Single-residue changes in a nanobody designed against a Micromonosporaceae glycosyltransferase

The target is a glycosyltransferase from Micromonosporaceae, possibly one domain of it: RAPPAPPPAPAPPPPPPPPPPPPRPTTAKGDYALILGRINPGKGQDLGARLAQQVGVPLVLAGPVGPYHRPADLTAAGDEARQNPDVRFFLDEVAPHVDGDLVRWVGTVAGQERDDLLAGARATLFPLRWEEPGGTAVVESLALGTPVVATSRGCLPELIEHGRTGLLTKDEEELGELLLAASLLDPGECRREAAVRFTPAVMAREYVRLYDQVRRRVPARHLQPA

The starting binder is a nanobody, numbered sequentially along its chain: QVQLQESGGGLVQAGGSLRLSCAASEHTFSTYNLGWFRQAPGKEREFVAAINWSGDFAYYADSVKGRFTISRDNAKRTQYLQMSSLKPEDTAVYYCAAVLGRRGALRAEQYDYWGQGTQVTVSS

This is the structural model for those sequences.
Amino acid sequence: RAPPAPPPAPAPPPPPPPPPPPPRPTTAKGDYALILGRINPGKGQDLGARLAQQVGVPLVLAGPVGPYHRPADLTAAGDEARQNPDVRFFLDEVAPHVDGDLVRWVGTVAGQERDDLLAGARATLFPLRWEEPGGTAVVESLALGTPVVATSRGCLPELIEHGRTGLLTKDEEELGELLLAASLLDPGECRREAAVRFTPAVMAREYVRLYDQVRRRVPARHLQPA
Amino acid sequence: QVQLQESGGGLVQAGGSLRLSCAASEHTFSTYNLGWFRQAPGKEREFVAAINWSGDFAYYADSVKGRFTISRDNAKRTQYLQMSSLKPEDTAVYYCAAVLGRRGALRAEQYDYWGQGTQVTVSS
Repeated sequence: RAPPAPPPAPAPPPPPPPPPPPPRPTTAKGDYALILGRINPGKGQDLGARLAQQVGVPLVLAGPVGPYHRPADLTAAGDEARQNPDVRFFLDEVAPHVDGDLVRWVGTVAGQERDDLLAGARATLFPLRWEEPGGTAVVESLALGTPVVATSRGCLPELIEHGRTGLLTKDEEELGELLLAASLLDPGECRREAAVRFTPAVMAREYVRLYDQVRRRVPARHLQPA
Repeated sequence: QVQLQESGGGLVQAGGSLRLSCAASEHTFSTYNLGWFRQAPGKEREFVAAINWSGDFAYYADSVKGRFTISRDNAKRTQYLQMSSLKPEDTAVYYCAAVLGRRGALRAEQYDYWGQGTQVTVSS
């Protein structure tokens, strides 16, 4: 015969409070997702746009298409623009999903506008098709309080703590659902984690370690976290 | 100050269904993200499902996806976990939990308020 139900067991005592996060950006969180970077097949903007449409999440694509930094520049270029393979990728695979309403391409952003766009996003999306050795945009997203949703490739599992600072998946068809779930992540945790893990000193040591590994041997595709 | 009380647990055969409820005492229930966690004997407490404060989306652990559904009724200050296609591996004490909206809801340490737990036992 089973004993009485076990006593209510609150979670173990919470860990000591983490240090306060850096000052919050002034930009309020919106409901859009953001893909920040040059538009090309490896960055997966076509996949990201399709999946955002399927789940009804607004998506902003920020970055150049080939040499074109503004939508008007690409439009003005006419058919000659198709000589660039990234322009063909955009026009053939991404643009069918860009409706100017739910999915928008805004061109290249810089400075405060870039920071505001990152800080205001519900999540940044990295639907990467290739291994990505660096993660500057990931670190910047976290530092500005924006969780990361990504395919689980390369160094991303080392940069992102699944369920805390982002959501990772090996099944790219899950990315849309994860964009919705990203609002269940805490922007303060993202900023706090970035402030602790990605100081200039820590990043400098990691770059030196990676550089030494590359110099001494055949490519190291899956570098271990520190 | 939120008090949470689970109900609906019990013994069920594998393949069966069960609906857990979690009633809250607080008038501001609609400002909370809500979750379900479970703890099997000898194991750590694990995430099962969460639903945001407005109820317009939910997230599930891989082990229960497609079989469990979390929902909320803010007017009744109650959340639900509908469990279907139950397996012996689902046997655990199930806890409901709450945390203010816009805070994290996918990890147990993020939650401020916890219910007492309700036992679910799935026999083969």

All structures and binding outcomes described here are computer predictions, not measurements.

The first candidate makes the change Phe57→Trp in the binder's CDR2, where the phenyl ring rests on Leu180, Ala181 and Leu184 of a target helix. If tryptophan is engineered in here, the target is predicted to find the binder a looser partner. The complex cannot be modelled reliably, so new contacts are unknown, but the double ring may be too large for this hydrophobic patch. The starting design remains the reference.

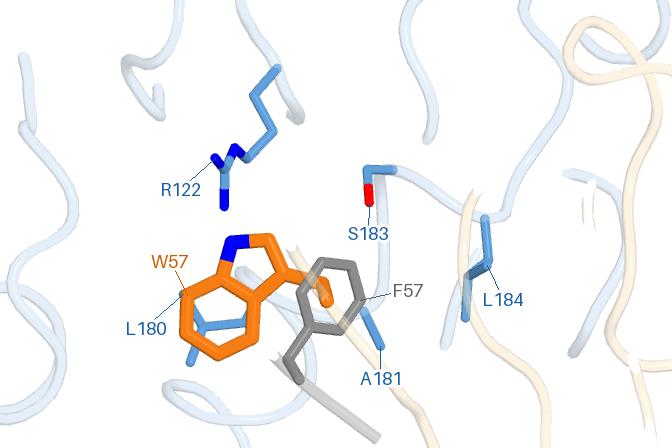
Phe57→Trp near target Leu180, Ala181 and Leu184, with the old side chain gray, the new one orange and target residues blue. Throughout, dashed lines are the polar contacts of just the one model drawn; a bond that most other predictions lack is treated as absent in the text.

Arg107→Tyr alters a CDR3 residue that forms a salt bridge with target Glu161 and lies against Gly163 and Arg164 in the same loop. With this change, the binder is expected to grip worse than the reference. No dependable pose emerges; tyrosine offers packing surface but lacks the positive charge that probably anchors this position.

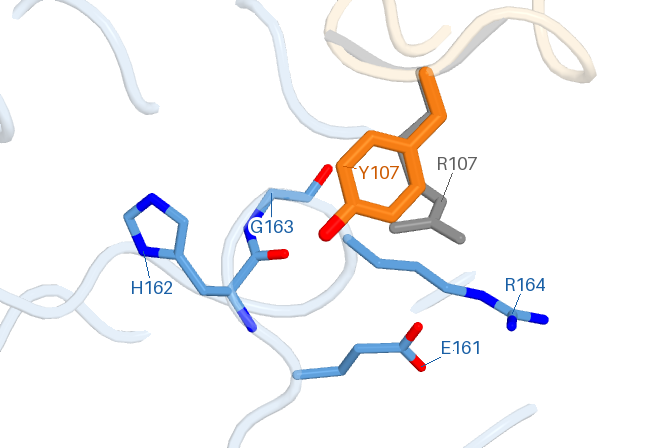
Arg107→Tyr, overlaid on the reference pose, beside target Glu161, Gly163 and Arg164.

Ala105→Val affects a CDR3 residue that packs against target Leu184 and shares a backbone-to-backbone hydrogen bond with it. Scoring the change suggests poorer binding. The binder's placement becomes uncertain, perhaps because a branched side chain keeps the two backbones from approaching closely.

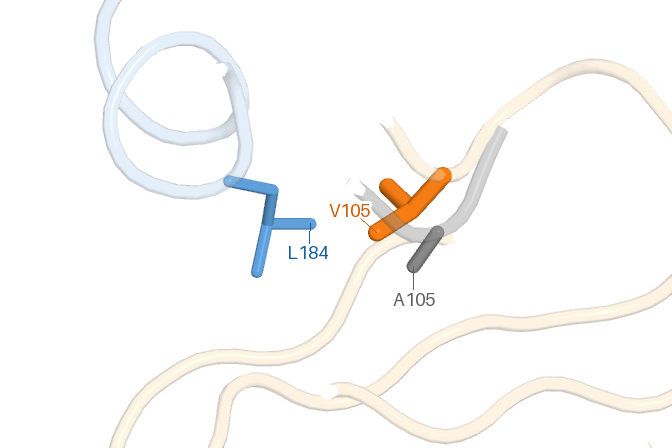
Ala105→Val beside target Leu184.

Tyr59→Trp enlarges a CDR2 ring that sits on target Leu178 and Ala181. The target is predicted to find this candidate a looser partner, and no trustworthy arrangement is found. As at binder position 57, the helix surface may not accommodate an indole.

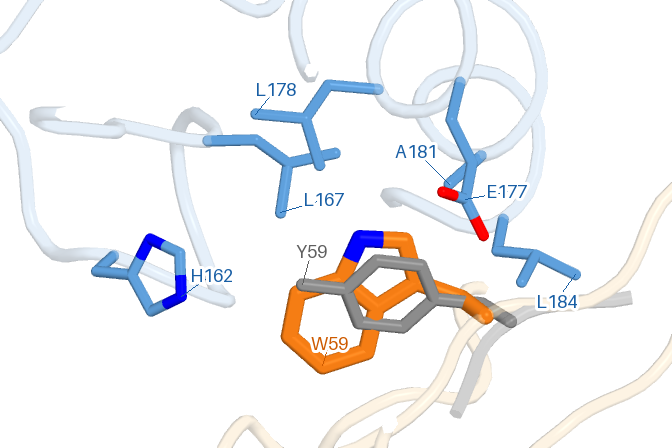
Tyr59→Trp near target Glu177, Leu178, Ala181 and Leu184.

Arg107→Asp reverses the charge of the binder residue paired with target Glu161. The modelled grip is worse than the reference's, and the pose is unresolved. A short acid cannot keep the salt bridge and would be expected to repel the glutamate.

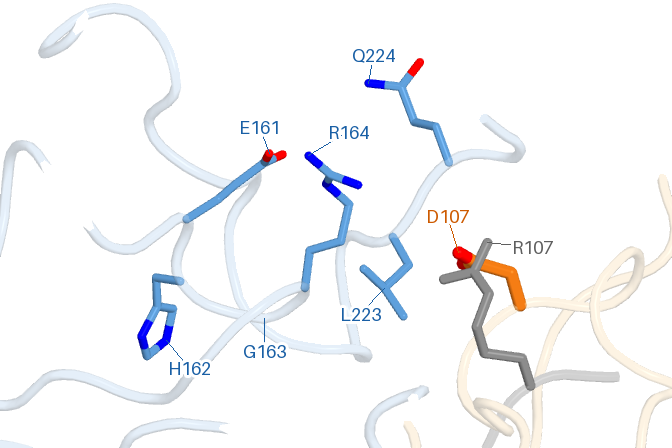
Arg107→Asp near the target loop from Glu161 to Arg164.

Ala50→Leu lengthens a CDR2 side chain that only grazes target Leu184. Scoring suggests poorer binding, with no reliable structure to inspect. Leucine suits a hydrophobic neighbor chemically, but may need more room than is available.

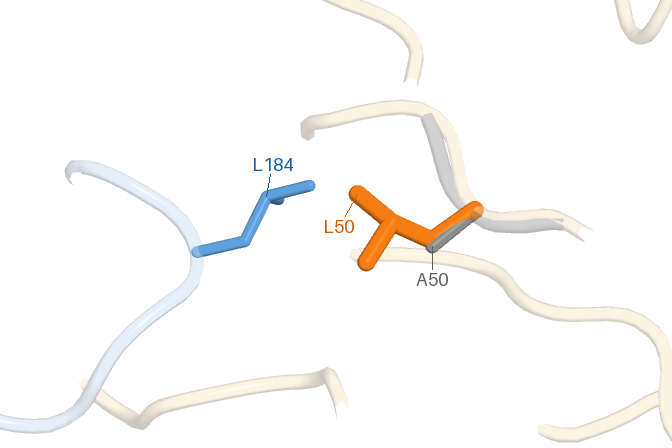
Ala50→Leu, overlaid on the reference pose, beside target Leu184.

Ile51→Tyr changes the next binder residue, which also has only marginal contact with target Leu184. A looser partnership is predicted, and the binder has no well-defined placement. The contacts do not explain this; the isoleucine usually faces into a nanobody's core, where tyrosine could disturb CDR2.

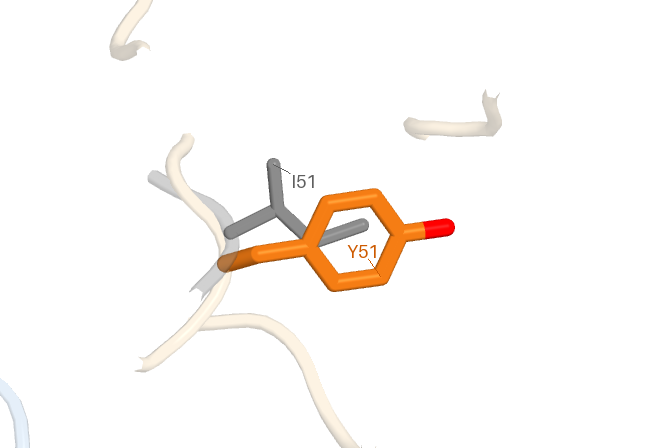
Ile51→Tyr, overlaid on the reference pose, with no target residue close enough to draw.

Leu106→Arg puts a charge in CDR3 where leucine nestles against target Gly163, Leu184 and Leu185. With it, the binder is computed to grip worse. The model settles on no convincing complex, plausibly because arginine is a poor match for this largely nonpolar site.

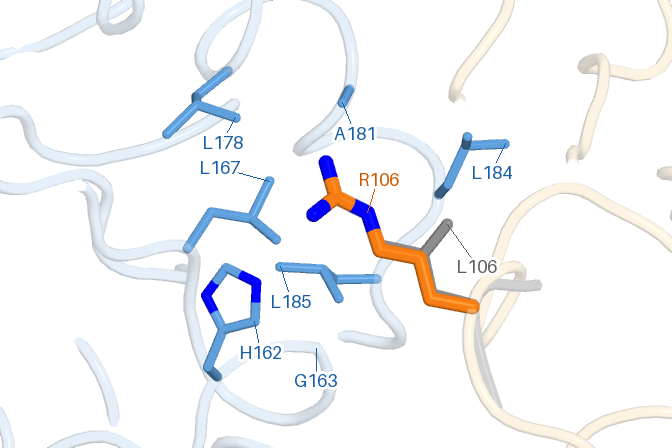
Leu106→Arg, overlaid on the reference pose, near target Gly163, Leu184 and Leu185.

Arg102→Gly removes a CDR3 side chain that brushes target Lys29, Asp186 and Pro187. Scoring this change suggests better binding. The pose shifts, leaving the glycine in faint contact with target Leu185, Asp186 and Pro187. Such light contacts hardly account for the gain, which may come from greater loop freedom or from removing a positive charge near Lys29. This candidate becomes the reference.

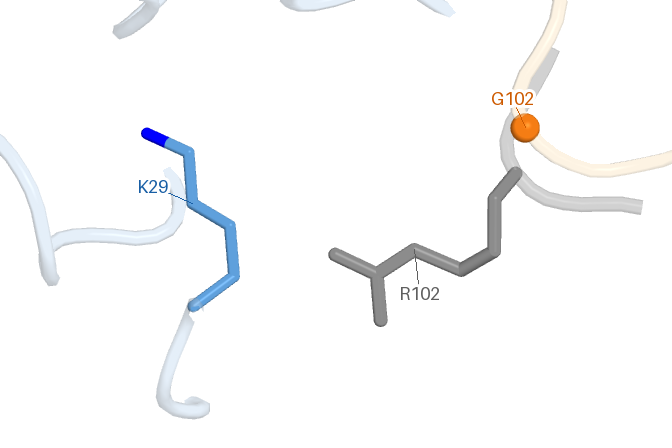
Arg102→Gly near target Lys29.

Arg103→Phe replaces a CDR3 residue that, in the new reference, forms a salt bridge with target Asp186. The target is predicted to find this binder a far looser partner. No credible pose is obtained. Losing the charge pair may contribute, as may placing a hydrophobic ring beside an acid.

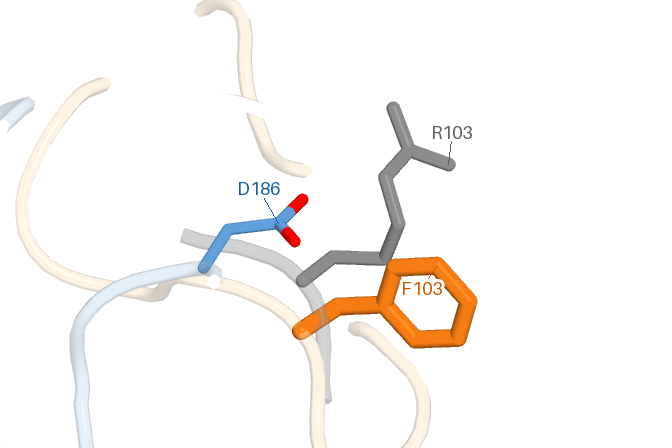
Arg103→Phe near target Asp186.

Tyr59→Arg exchanges the binder's ring on target Leu178 and Ala181 for a flexible, charged chain. The predicted grip is much worse than the reference's, and the binding geometry is left undetermined. Although target Glu177 is nearby, any attraction to it apparently fails to make up for the tyrosine's packing.

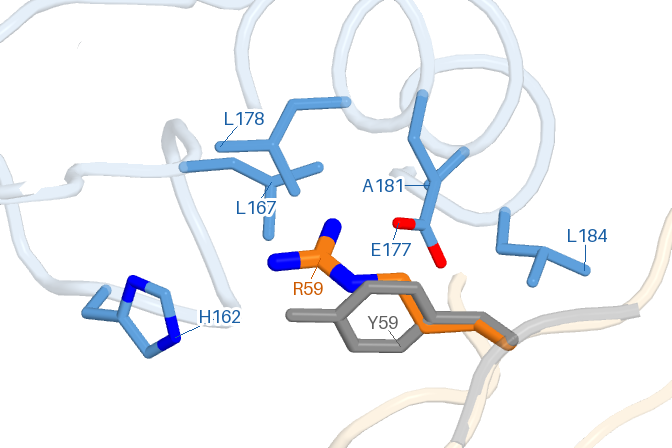
Tyr59→Arg, overlaid on the reference pose, near target Glu177, Leu178 and Ala181.

Arg107→Pro removes the binder's salt bridge to target Glu161 and its packing on Gly163 and Arg164, along with a close approach to Arg164's like charge. Scoring suggests far poorer binding, without a dependable model of the complex. Proline may distort CDR3, but all three replacements tried here lack a long, positive side chain, which is the simplest shared explanation.

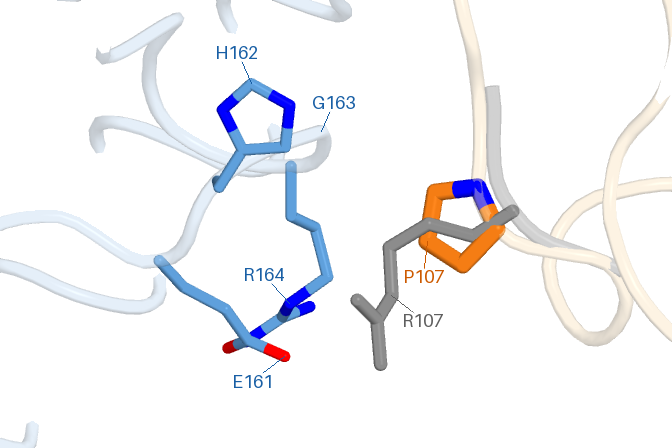
Arg107→Pro, overlaid on the reference pose, beside target Glu161, Gly163 and Arg164.

Leu106→Val shortens the binder side chain that meets target Gly163, Leu184 and Leu185. The computed result is a much looser partner with no clear docking position. Since valine is also hydrophobic, leucine's reach and shape seem to matter as well as its nonpolar character.

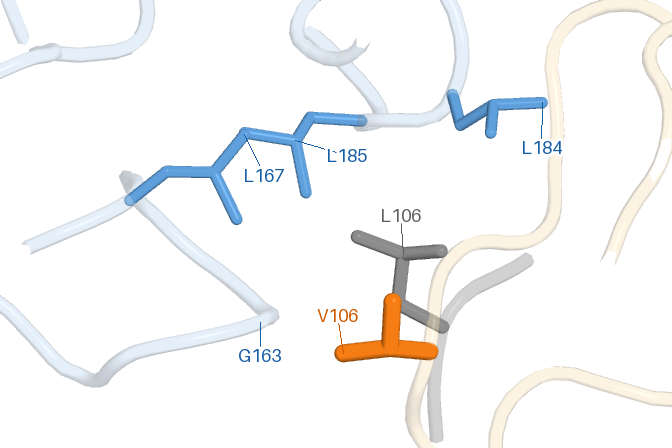
Leu106→Val, overlaid on the reference pose, near target Gly163, Leu184 and Leu185.

Tyr59→Met offers target Leu178 and Ala181 a flexible nonpolar chain in place of the ring. With it, the binder is expected to grip far worse, and its orientation is uncertain. Together with the tryptophan and arginine results, this points to a preference for a flat ring of tyrosine's size.

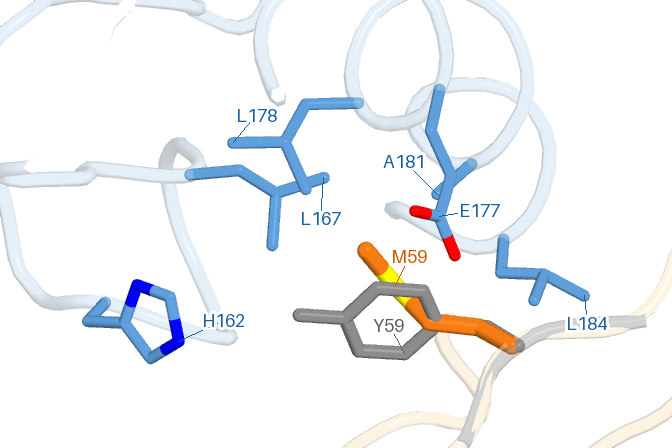
Tyr59→Met, overlaid on the reference pose, near target Leu178, Ala181 and Leu184.

Ala50→Val adds two methyl groups to the CDR2 residue that just reaches target Leu184. Scoring suggests better binding. Val50 now packs against Leu184, and as the pose shifts, binder Tyr59 gains contact with target Glu177 and Leu184. The salt bridge from binder Arg103 to target Asp186 is lost, so that pair appears dispensable in this pose. Valine probably fills a small gap that leucine overfills, although leucine was tried before Gly102 was present. This candidate, carrying Gly102 and Val50, becomes the reference.

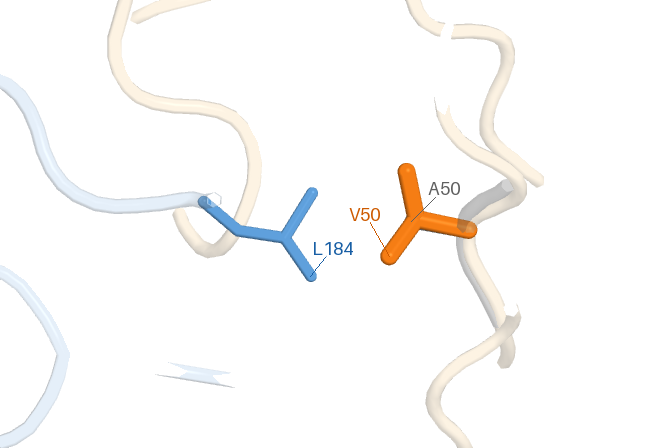
Ala50→Val beside target Leu184, with the previous binder overlaid on the new pose.

Glu109→Met neutralizes a CDR3 residue that has no persistent contact with the target. The target is predicted to find this candidate a far looser partner. The pose moves, and methionine likewise makes no lasting contact. Direct contacts therefore do not explain the loss; the negative charge may help to position the loop.

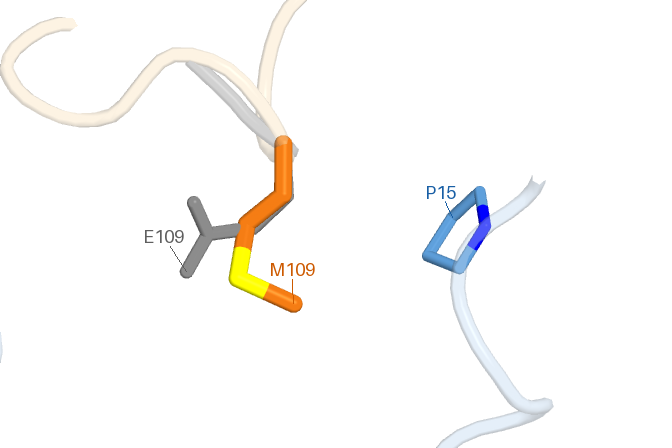
Glu109→Met near target Pro15, with the previous binder overlaid on the new pose.

Glu109→Asp keeps the charge at that same unengaged binder position and shortens the side chain by one carbon. With this change, the binder is predicted to grip better than the reference. The pose shifts and Asp109 forms a salt bridge with target Arg164, while binder Tyr59 loses its contact with target Leu184. The shorter acid seems better placed to meet Arg164, and may offset that residue's repulsion of binder Arg107. The change is kept.

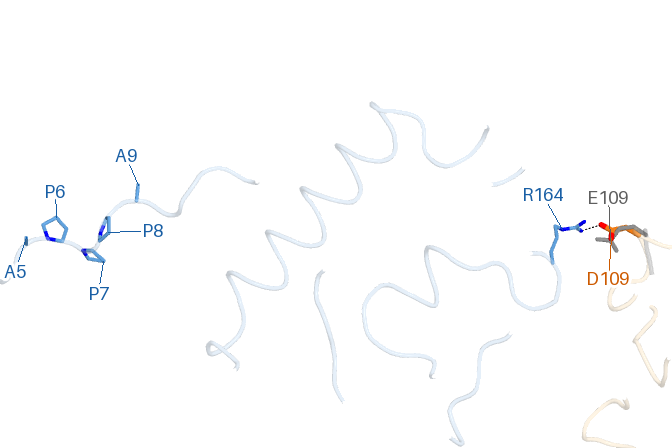
Glu109→Asp near target Arg164 and the stretch from Ala5 to Ala9.

The best design overall combines Ala50→Val, Arg102→Gly and Glu109→Asp. Its predicted binding is far better than that of the starting design, though the modelled interface is only moderately confident.

Its sequence is: QVQLQESGGGLVQAGGSLRLSCAASEHTFSTYNLGWFRQAPGKEREFVAVINWSGDFAYYADSVKGRFTISRDNAKRTQYLQMSSLKPEDTAVYYCAAVLGGRGALRADQYDYWGQGTQVTVSS

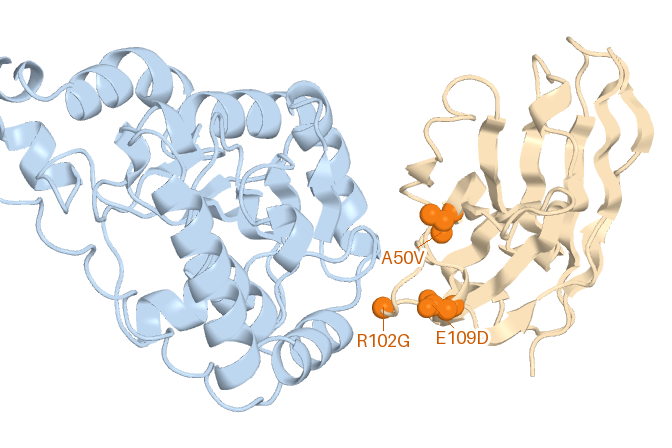
The final complex, with the target pale blue, the binder pale orange and the side chains that differ from the start as orange spheres.

Against this target, the predictions favor closely sized hydrophobic side chains on the helix around Leu184. Binder Phe57 covers target Leu180, Ala181 and Leu184, and binder Tyr59 covers Glu177, Leu178 and Ala181. Val50 and Leu106 of the binder both pack on Leu184, while a small Ala105 accompanies the backbone hydrogen bond to it.

At the neighboring target loop, the predictions favor complementary charges: a long, positive Arg107 for target Glu161, also hydrogen bonding to the His162 backbone, and a short, negative Asp109 for target Arg164. Glycine is preferred to arginine at binder position 102. Binder Lys65 pairs with target Glu177, binder Gln110 hydrogen bonds to Glu189, and binder Asp62 lies near the like-charged Glu174, but none of these three positions was varied.

The predictions argue against extra bulk at binder positions 51, 57 and 105, against leucine at 50, and against replacing Tyr59 or Leu106 with side chains of a different shape. They also disfavor removing the charge at 103, 107 or 109, even though the role of Arg103 in the final pose is unclear.